The target is large ribosomal subunit protein uL23 from Phycisphaeraceae, possibly a single domain of it. The site includes helical residues A4, T5 and A45 to Y48, strand residues K9 and R10, and loop residues including M1, D3, I8, G49 to R51, E87, D88 and D91 to Y93. All structures and binding effects described here are computed, and none has been measured.

Target sequence: MLDATQIIKRPIITEKTTWEAGSRNRYAFEIHKDATKPQVAASIAKLYGVRVESVATMNRKGEAKRNRYGTTTTPTVKRAIVQLHAEDSIDLY

The binder is a nanobody of 112 residues, with the starting sequence: EVQLVESGGGLVQAGGSLRLSCVASGITLGYYPHAWYRQPPGNERDWVATINSKRTYYADSVKGRFTVSRDNAKNTLYLQMNSLEPEDTATYYCWDVLYRIWGQGTLVTVSS

Predicted complex (target, then binder):
Amino acid sequence: MLDATQIIKRPIITEKTTWEAGSRNRYAFEIHKDATKPQVAASIAKLYGVRVESVATMNRKGEAKRNRYGTTTTPTVKRAIVQLHAEDSIDLY
Amino acid sequence: EVQLVESGGGLVQAGGSLRLSCVASGITLGYYPHAWYRQPPGNERDWVATINSKRTYYADSVKGRFTVSRDNAKNTLYLQMNSLEPEDTATYYCWDVLYRIWGQGTLVTVSS
């Protein structure tokens, strides 16, 4: 079974995700491709010490790259959007 | 280079106490969440406790017996373990969520 450190790979930090964290208490993470919503919720709680209200997951299609032998595709990236309890937050900096 | 070094493990009789330390170098523990995990012999690594800027969280099996804390002046994370039981026998690791690193671990053996 994957543990929390394998399920949650890294936070995704962009202008949009930073705004969502500050405004909506929602946080974006890259997650293991086989992670389920309950696994993500439990893992975030254990890693960050916060209460999770909901999780949405999505796959982000890999990017095609050309090289001298043809076209390759970078791996599909699985994301989770995690909504925290109003009293909790995550400091990512 | 960022390192976490655990210490304080050893052999203790059931009902005893130990305090584990995790000294960080190359990073400042600060406000970032940090956690203790343990790996019992022959088993998967289990979450024990997490500390962040607001509160502490514990696995049900250790609530009331273990206390996680940190000392920013020494850049050190602590796990105070009281009322130890043989089931607490494991290698204990600290975890840094930002750098995604483990320490080398410190072995705790609790005998009956």
């Amino acid at each position: 079974m994957l543990d929390a450190t394998q399920i949650i790979k890294r936070p995704i930090i962009t202008e949009k995700t930073t705004w969502e964290a500050g405004s909506r208490n929602r946080y974006a993470f890259e997650i293991h491709k086989d992670a389920t919503k309950p696994q993500v919720a439990a893992s975030i709680a254990k890693l960050y010490g916060v209460r999770v209200e909901s999780v949405a997951t999505m796959n982000r299609k890999g990017e095609a790259k050309r090289n001298r032998y043809g076209t390759t595709t970078t791996p599909t990236v699985k994301r989770a959007i995690v909504q925290l309890h109003a009293e909790d937050s995550i400091d990512l900096y | 280079e960022v390192q976490l070094v655990e210490s304080g493990g050893g052999l203790v009789q059931a009902g005893g106490s130990l305090r584990l330390s995790c000294v960080a170098s190359g990073i400042t523990l600060g406000y970032y969440p940090h956690a203790w995990y343990r790996q019992p012999p022959g088993n998967e690594r289990d979450w024990v406790a997490t500390i962040n800027s607001k509160r502490t969280y514990y696995a049900d099996s250790v609530k009331g017996r273990f206390t996680v804390s940190r000392d920013n002046a020494k850049n050190t994370l602590y796990l105070q373990m009281n009322s130890l039981e043989p089931e607490d026998t494991a290698t204990y690791y600290c975890w840094d969520v930002l750098y995604r690193i483990w320490g080398q671990g410190t072995l705790v053996t609790v005998s009956s």

Residues are numbered sequentially along each chain, without an antibody numbering scheme. Mutations are always in the binder. Each round is built on and compared with the parent, the best design up to that point.

Round 1 combines P33R in CDR1 with R100V in CDR3. P33 rests against target Y48, while R100 lies along target K9 and hydrogen-bonds to the backbone of target T5, I8 and K9. The variant is predicted to bind worse and is set aside. It has no reliable pose. Valine cannot supply arginine's hydrogen bonds, and arginine may crowd position 33, but the two effects cannot be separated.

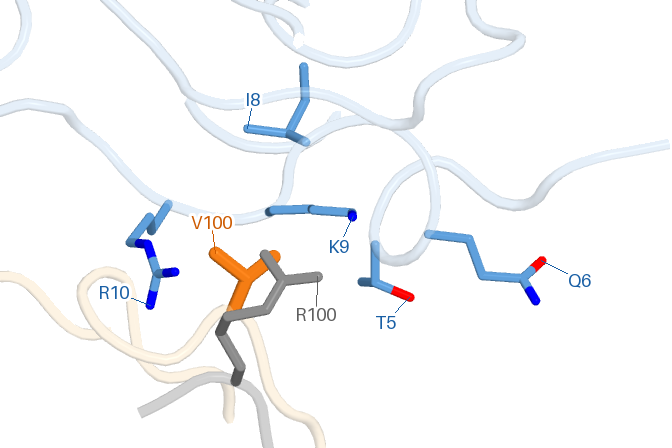
R100V beside target T5, I8 and K9, with the old side chain in gray, the new one in orange and target residues in blue. The close-ups each come from a single predicted structure, whose polar contacts are dashed; the text follows the consensus of the predictions, so the two can differ.

Round 2 introduces Y32Q in CDR1 and L98R in CDR3. Y32 only grazes target D91, as L98 does target L92. Predicted affinity increases, and the variant becomes the parent. Q32 hydrogen-bonds to target D91, a natural pairing of amide and carboxylate, and framework E44 now leans on target M1. R98 finds no stable partner. The new bond may help, although neither mutation is tested alone.

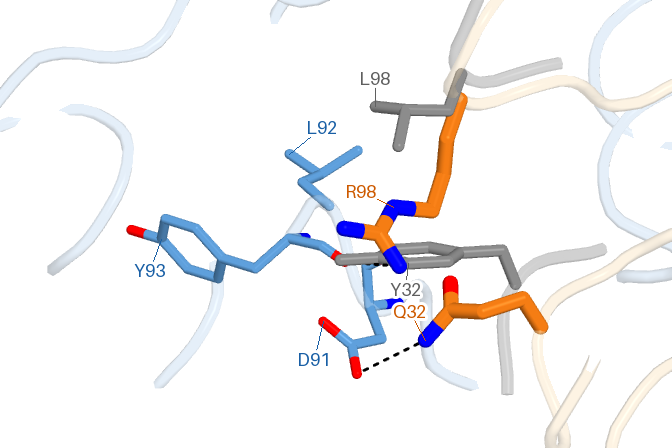
Y32Q and L98R near target D91, L92 and Y93.

Round 3 pairs V97L with R100D, both in CDR3. V97 sits against target Y48, and R100 bonds to the backbone of target T5, I8 and K9. Predicted binding is much weaker, so the parent stays. No dependable pose emerges. Aspartate is short and cannot donate hydrogen bonds to backbone carbonyls, and leucine may be too large beside target Y48.

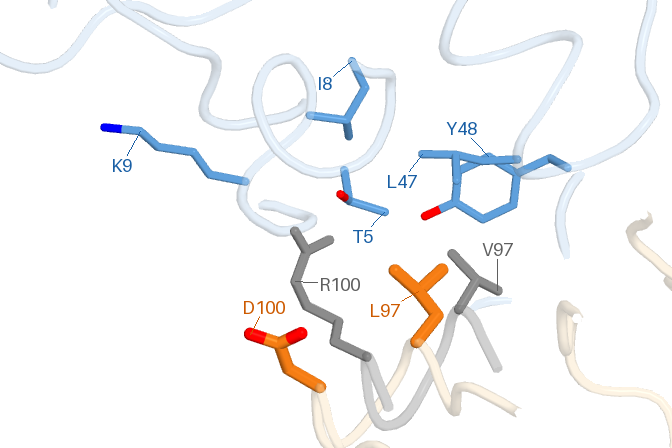
R100D and V97L with target T5, I8, K9, L47 and Y48.

Round 4 tests Q32M with N52L in CDR2. Q32 hydrogen-bonds to target D91, and N52 touches target G49 while bonding to the backbone of target Y48 and G49. Predicted affinity is far lower, and both mutations are dropped. The variant cannot be placed with confidence, plausibly because two hydrogen-bonding amides give way to nonpolar side chains.

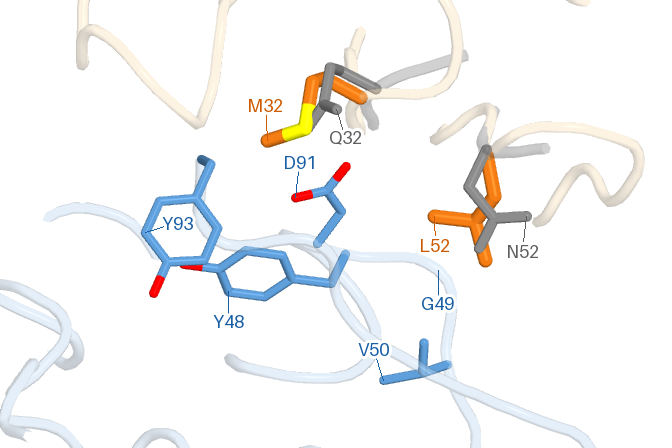
N52L and Q32M near target Y48, G49 and D91, with the variant overlaid on the parent's pose.

Round 5 makes the single mutation R98V, at a residue that has no persistent target contact in this parent. Predicted affinity decreases, and arginine is kept. V98 does touch target Y93, so the contacts do not explain the loss.

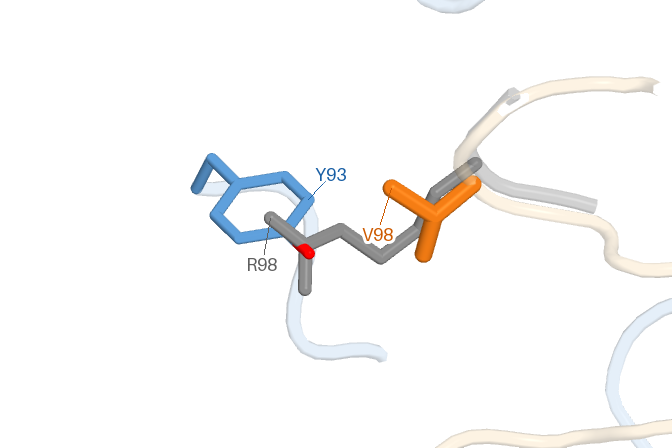
R98V next to target Y93.

Round 6 tries N52K alone, replacing the amide that bonds to the backbone of target Y48 and G49. The variant is predicted to bind much worse and is discarded. Its pose is uncertain. Lysine can donate hydrogen bonds, but it is longer and charged, which suggests that the position depends on asparagine's particular reach and shape.

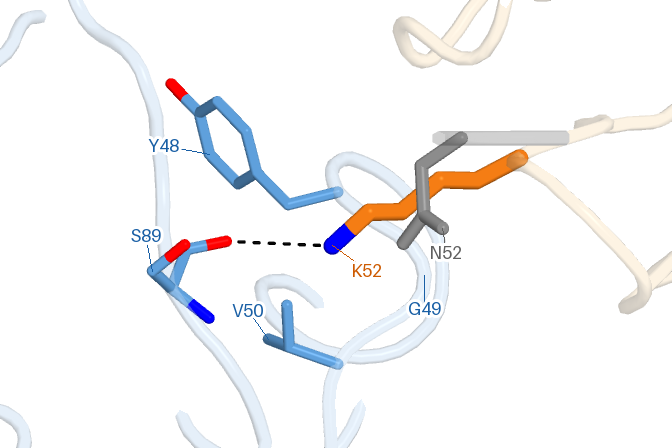
N52K near target Y48, G49 and V50.

Round 7 introduces P33T, changing the proline that lies against target Y48. Predicted binding is far weaker, and P33 remains. The model settles on no clear pose. A branched, polar side chain may fit poorly in a close, nonpolar contact with the tyrosine.

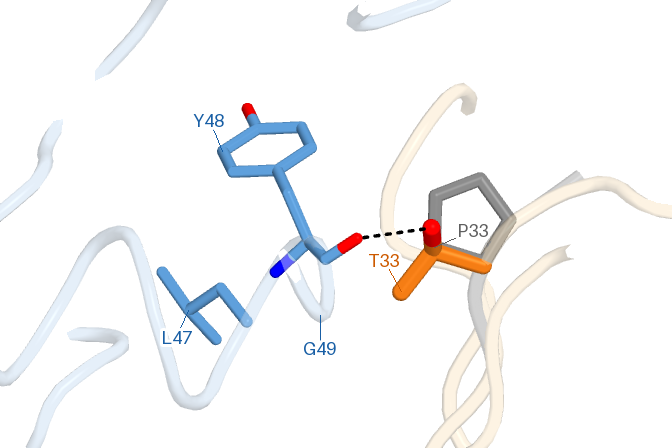
P33T beside target L47, Y48 and G49.

Round 8 makes V97T at another residue that touches target Y48. Predicted affinity is higher, and T97 is carried forward. Threonine keeps that contact, adds one with target L47 and hydrogen-bonds to the backbone of that leucine. It is nearly the same shape as valine, so its hydroxyl probably gains a polar partner without disturbing the fit.

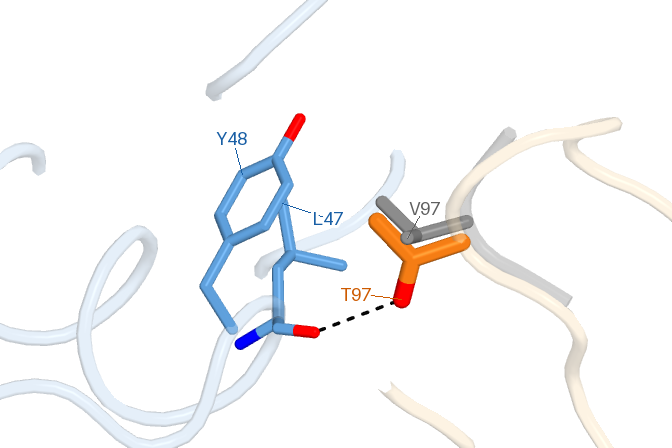
V97T against target L47 and Y48.

Round 9 combines T50P and Y57L in CDR2. T50 contacts target K46 and hydrogen-bonds to its backbone, while Y57 covers target G49. Predicted affinity decreases sharply, leaving the parent unchanged. No trustworthy pose is found. Proline lacks the hydroxyl and could distort the binder's backbone, though leucine may also contribute.

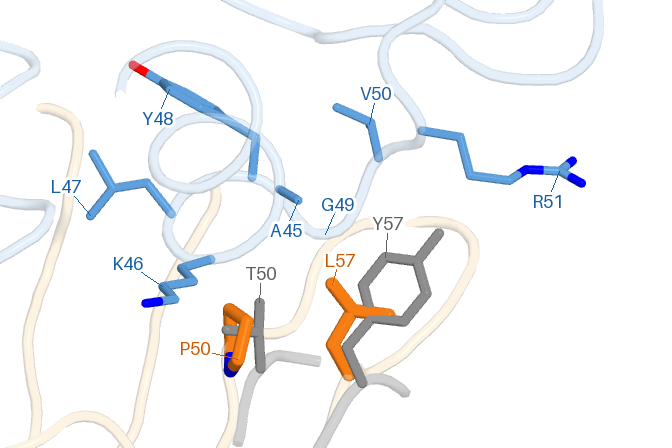
T50P and Y57L along target residues A45 to R51.

Round 10 pairs R55E with Y57G, also in CDR2. R55 forms a salt bridge with target D88 but lies close to the positive target R51, and Y57 rests on target G49. The variant is predicted to bind far worse and is not kept. Its placement is unresolved. Glutamate might suit target R51, but it would be expected to repel target D88, and glycine leaves no side chain to cover target G49.

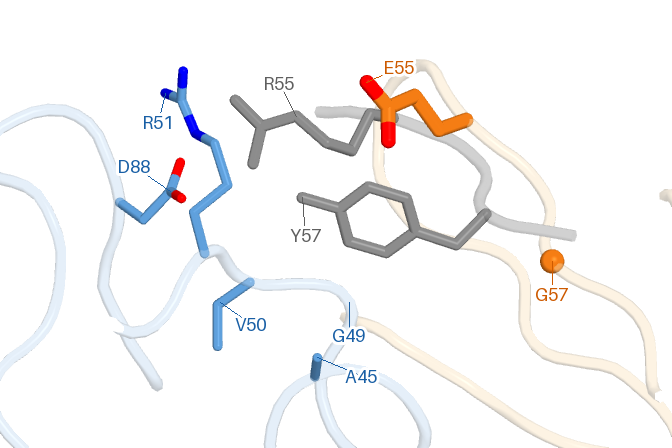
R55E and Y57G near target G49, R51 and D88.

Round 11 tests P33N with R100K. P33 contacts target Y48, and R100 bonds to the backbone of target T5, I8 and K9. Predicted affinity is much lower, and the parent stands. There is no reliable pose. Lysine keeps the charge but lacks arginine's broad array of hydrogen-bond donors. However, a polar residue at position 33 could account for the loss by itself, as P33T shows.

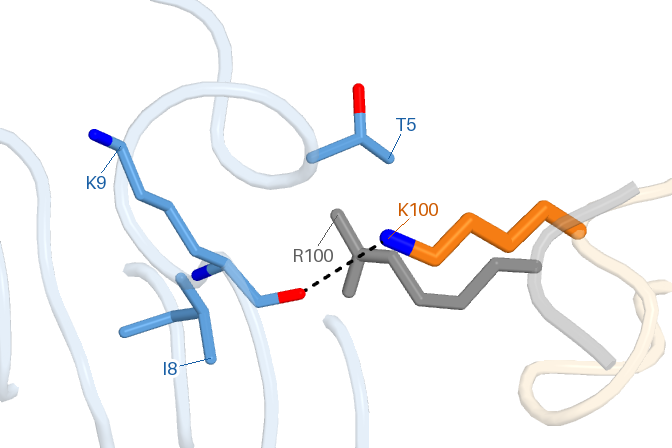
R100K with target T5, I8 and K9.

Round 12 introduces P33A and Y57M, where the parent's residues touch target Y48 and G49, respectively. Predicted binding is stronger, and both mutations enter the parent. A33 preserves the contact with target Y48, and M57 reaches target A45 as well as G49. Alanine is probably compact enough for its site, and flexible methionine may follow this surface better than a rigid ring does. Their individual shares are unknown.

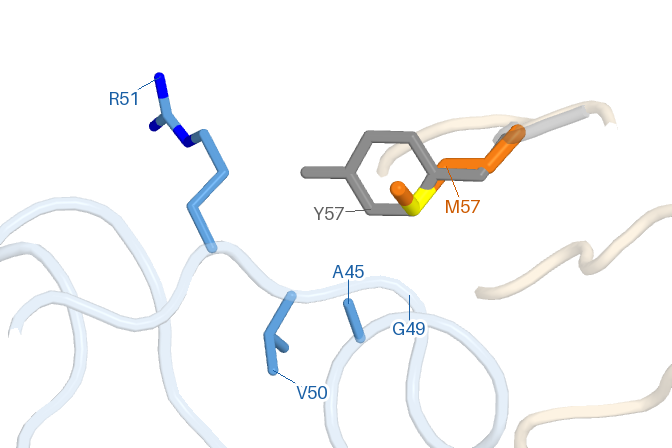
Y57M near target A45 and G49.

Round 13 combines T50G with K54Y in CDR2. T50 bonds to the backbone of target K46, while K54 bonds to the backbone of target E87 and forms a salt bridge with target D88. The variant is predicted to bind much worse and is set aside. It lacks a well-defined pose. Losing the hydroxyl, the charge that complements the acidic loop, or both could be responsible.

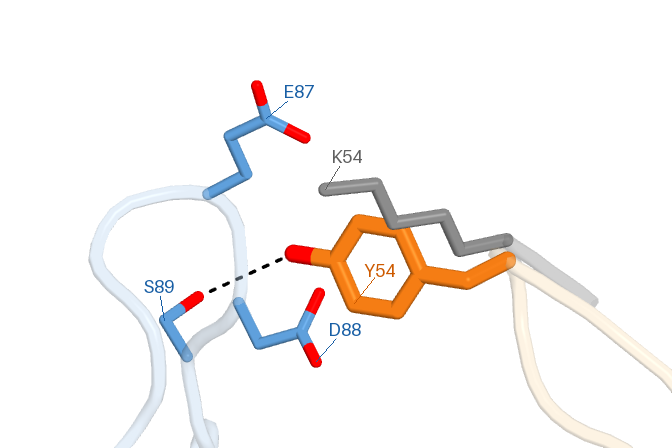
K54Y beside target E87, D88 and S89.

Round 14 makes A33L and T97V. Both existing residues touch target Y48, and T97 also contacts target L47 and bonds to its backbone. Predicted affinity falls steeply, so A33 and T97 stay. The pose is again uncertain. Valine gives up a hydrogen bond, but earlier parents have a defined pose with it, which points tentatively to crowding by leucine at position 33.

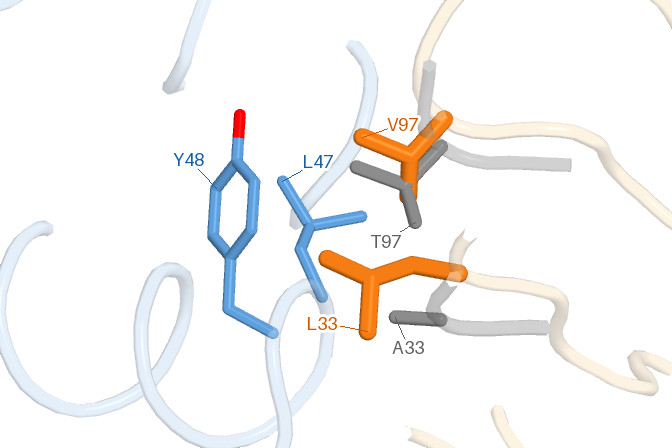
T97V and A33L against target L47 and Y48.

Round 15 pairs K54F with R98L. K54 engages target E87 and D88, and in this parent R98 lies against target Y93 and hydrogen-bonds to its backbone. Predicted binding is much weaker, and neither mutation is retained. F54 merely brushes target E87 and S89, while L98 touches target L92 and Y93. Nonpolar contact apparently fails to make up for the lost salt bridge and hydrogen bonds.

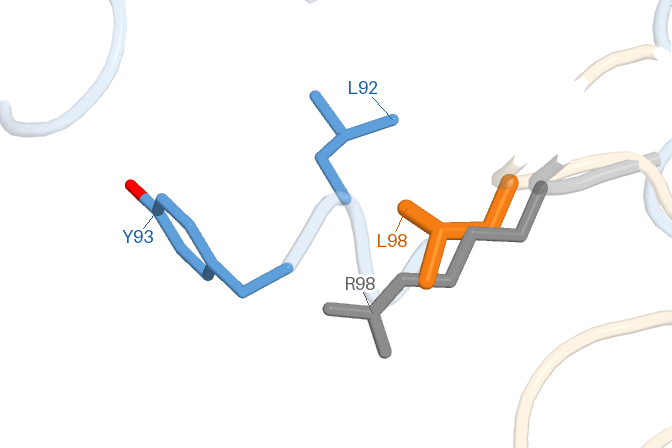
R98L near target L92 and Y93.

Round 16 tests N52H with R100S. Both existing residues hydrogen-bond to the target's backbone, N52 at Y48 and G49, and R100 at T5, I8 and K9. Predicted affinity is far lower, and the parent is unchanged. No convincing pose results. The replacements are polar, but histidine may be too bulky and serine too short to make the same bonds.

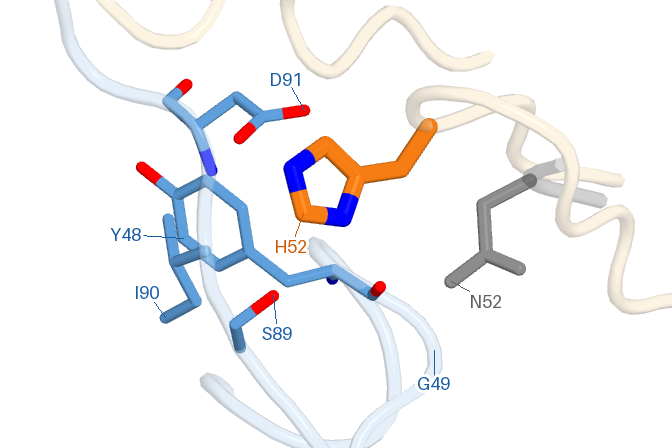
N52H near target Y48, G49 and S89.

Round 17 makes K54R alone, at the lysine that bonds to the backbone of target E87 and pairs with target D88. Predicted affinity is essentially unchanged, and lysine stays. R54 keeps the salt bridge but not the backbone bond, and binder R98 loses its contacts with target Y93. Positive charge therefore seems to be the main requirement at position 54.

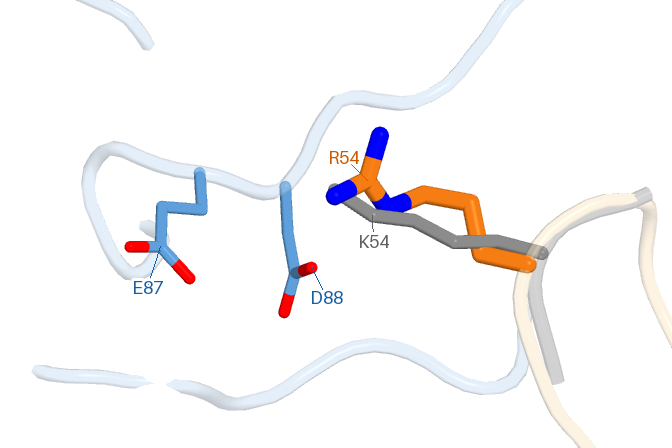
K54R beside target E87 and D88.

Round 18 tries R98L by itself, replacing the arginine that touches target Y93 and bonds to its backbone. The variant is predicted to bind worse, so R98 is kept. Leucine retains the contact without the hydrogen bond. That bond cannot be the whole explanation, because R98V is also unfavorable in a parent that lacks it; charge may matter too. The larger predicted loss in round 15 suggests an additional cost from K54F.

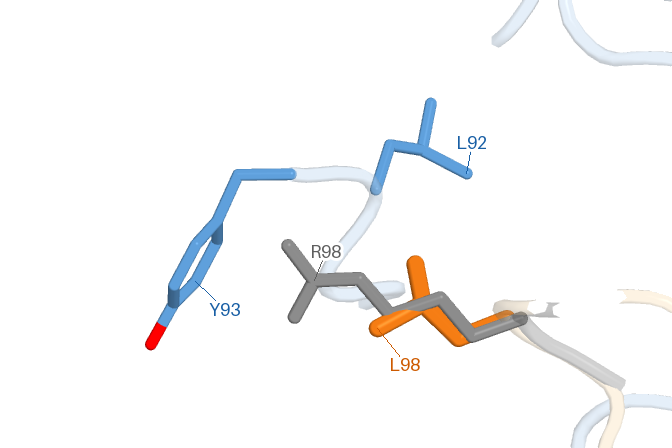
R98L with target L92 and Y93.

Round 19 combines A33P with Y99H in CDR3. A33 rests on target Y48, and Y99 has no lasting target contact. Predicted affinity increases, and the variant becomes the parent. P33 touches target Y48 as alanine does, and H99 likewise stays clear of steady contact, so the contacts leave the gain unexplained. Either mutation could act through loop conformation.

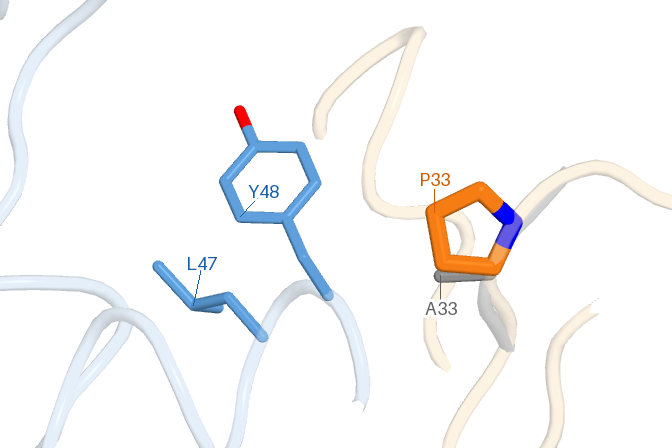
A33P next to target L47 and Y48.

The round 19 design is the best overall. It carries Y32Q, Y57M, V97T, L98R and Y99H, with proline restored at position 33. It is predicted to bind far better than the starting nanobody, and its interface is modelled with confidence.

Final sequence: EVQLVESGGGLVQAGGSLRLSCVASGITLGYQPHAWYRQPPGNERDWVATINSKRTMYADSVKGRFTVSRDNAKNTLYLQMNSLEPEDTATYYCWDTRHRIWGQGTLVTVSS

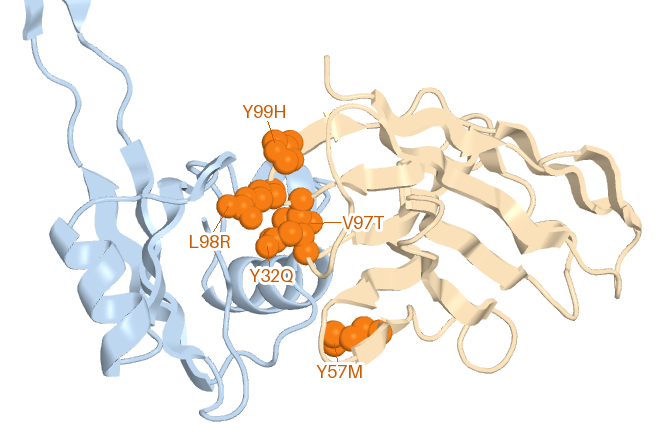
The final complex, with the target in pale blue, the binder in pale orange and side chains that differ from the start as orange spheres.

For this target, the predictions favor a binder that hydrogen-bonds to exposed backbone with side chains of the right length. Along target K46 to G49, these are binder T50, N52 and T97, with the clearest evidence for asparagine at 52 and threonine at 97. Target Y48 is best met by a compact, nonpolar proline or alanine at binder position 33, and methionine at 57 is compatible with target G49. Binder R100 spans the backbone of target T5, I8 and K9. Every variant replacing it has weaker predicted binding, although each also carries a second mutation.

Around this core, the predictions favor positive charge at binder position 54, and probably 55, facing target E87 and D88. They also favor arginine at 98 near target Y93, while glutamine at 32 provides a partner for target D91. Binder Y37, W95 and W102 surround target T5, W47 lies on target K46, and E44 and R45 meet target M1 and D3, but none of these is varied. The changes to avoid, according to the predictions, are larger or polar residues at 33, bulkier residues at 52, aliphatic residues at 98, and the exchange of a backbone hydrogen bond or salt bridge for nonpolar contact alone.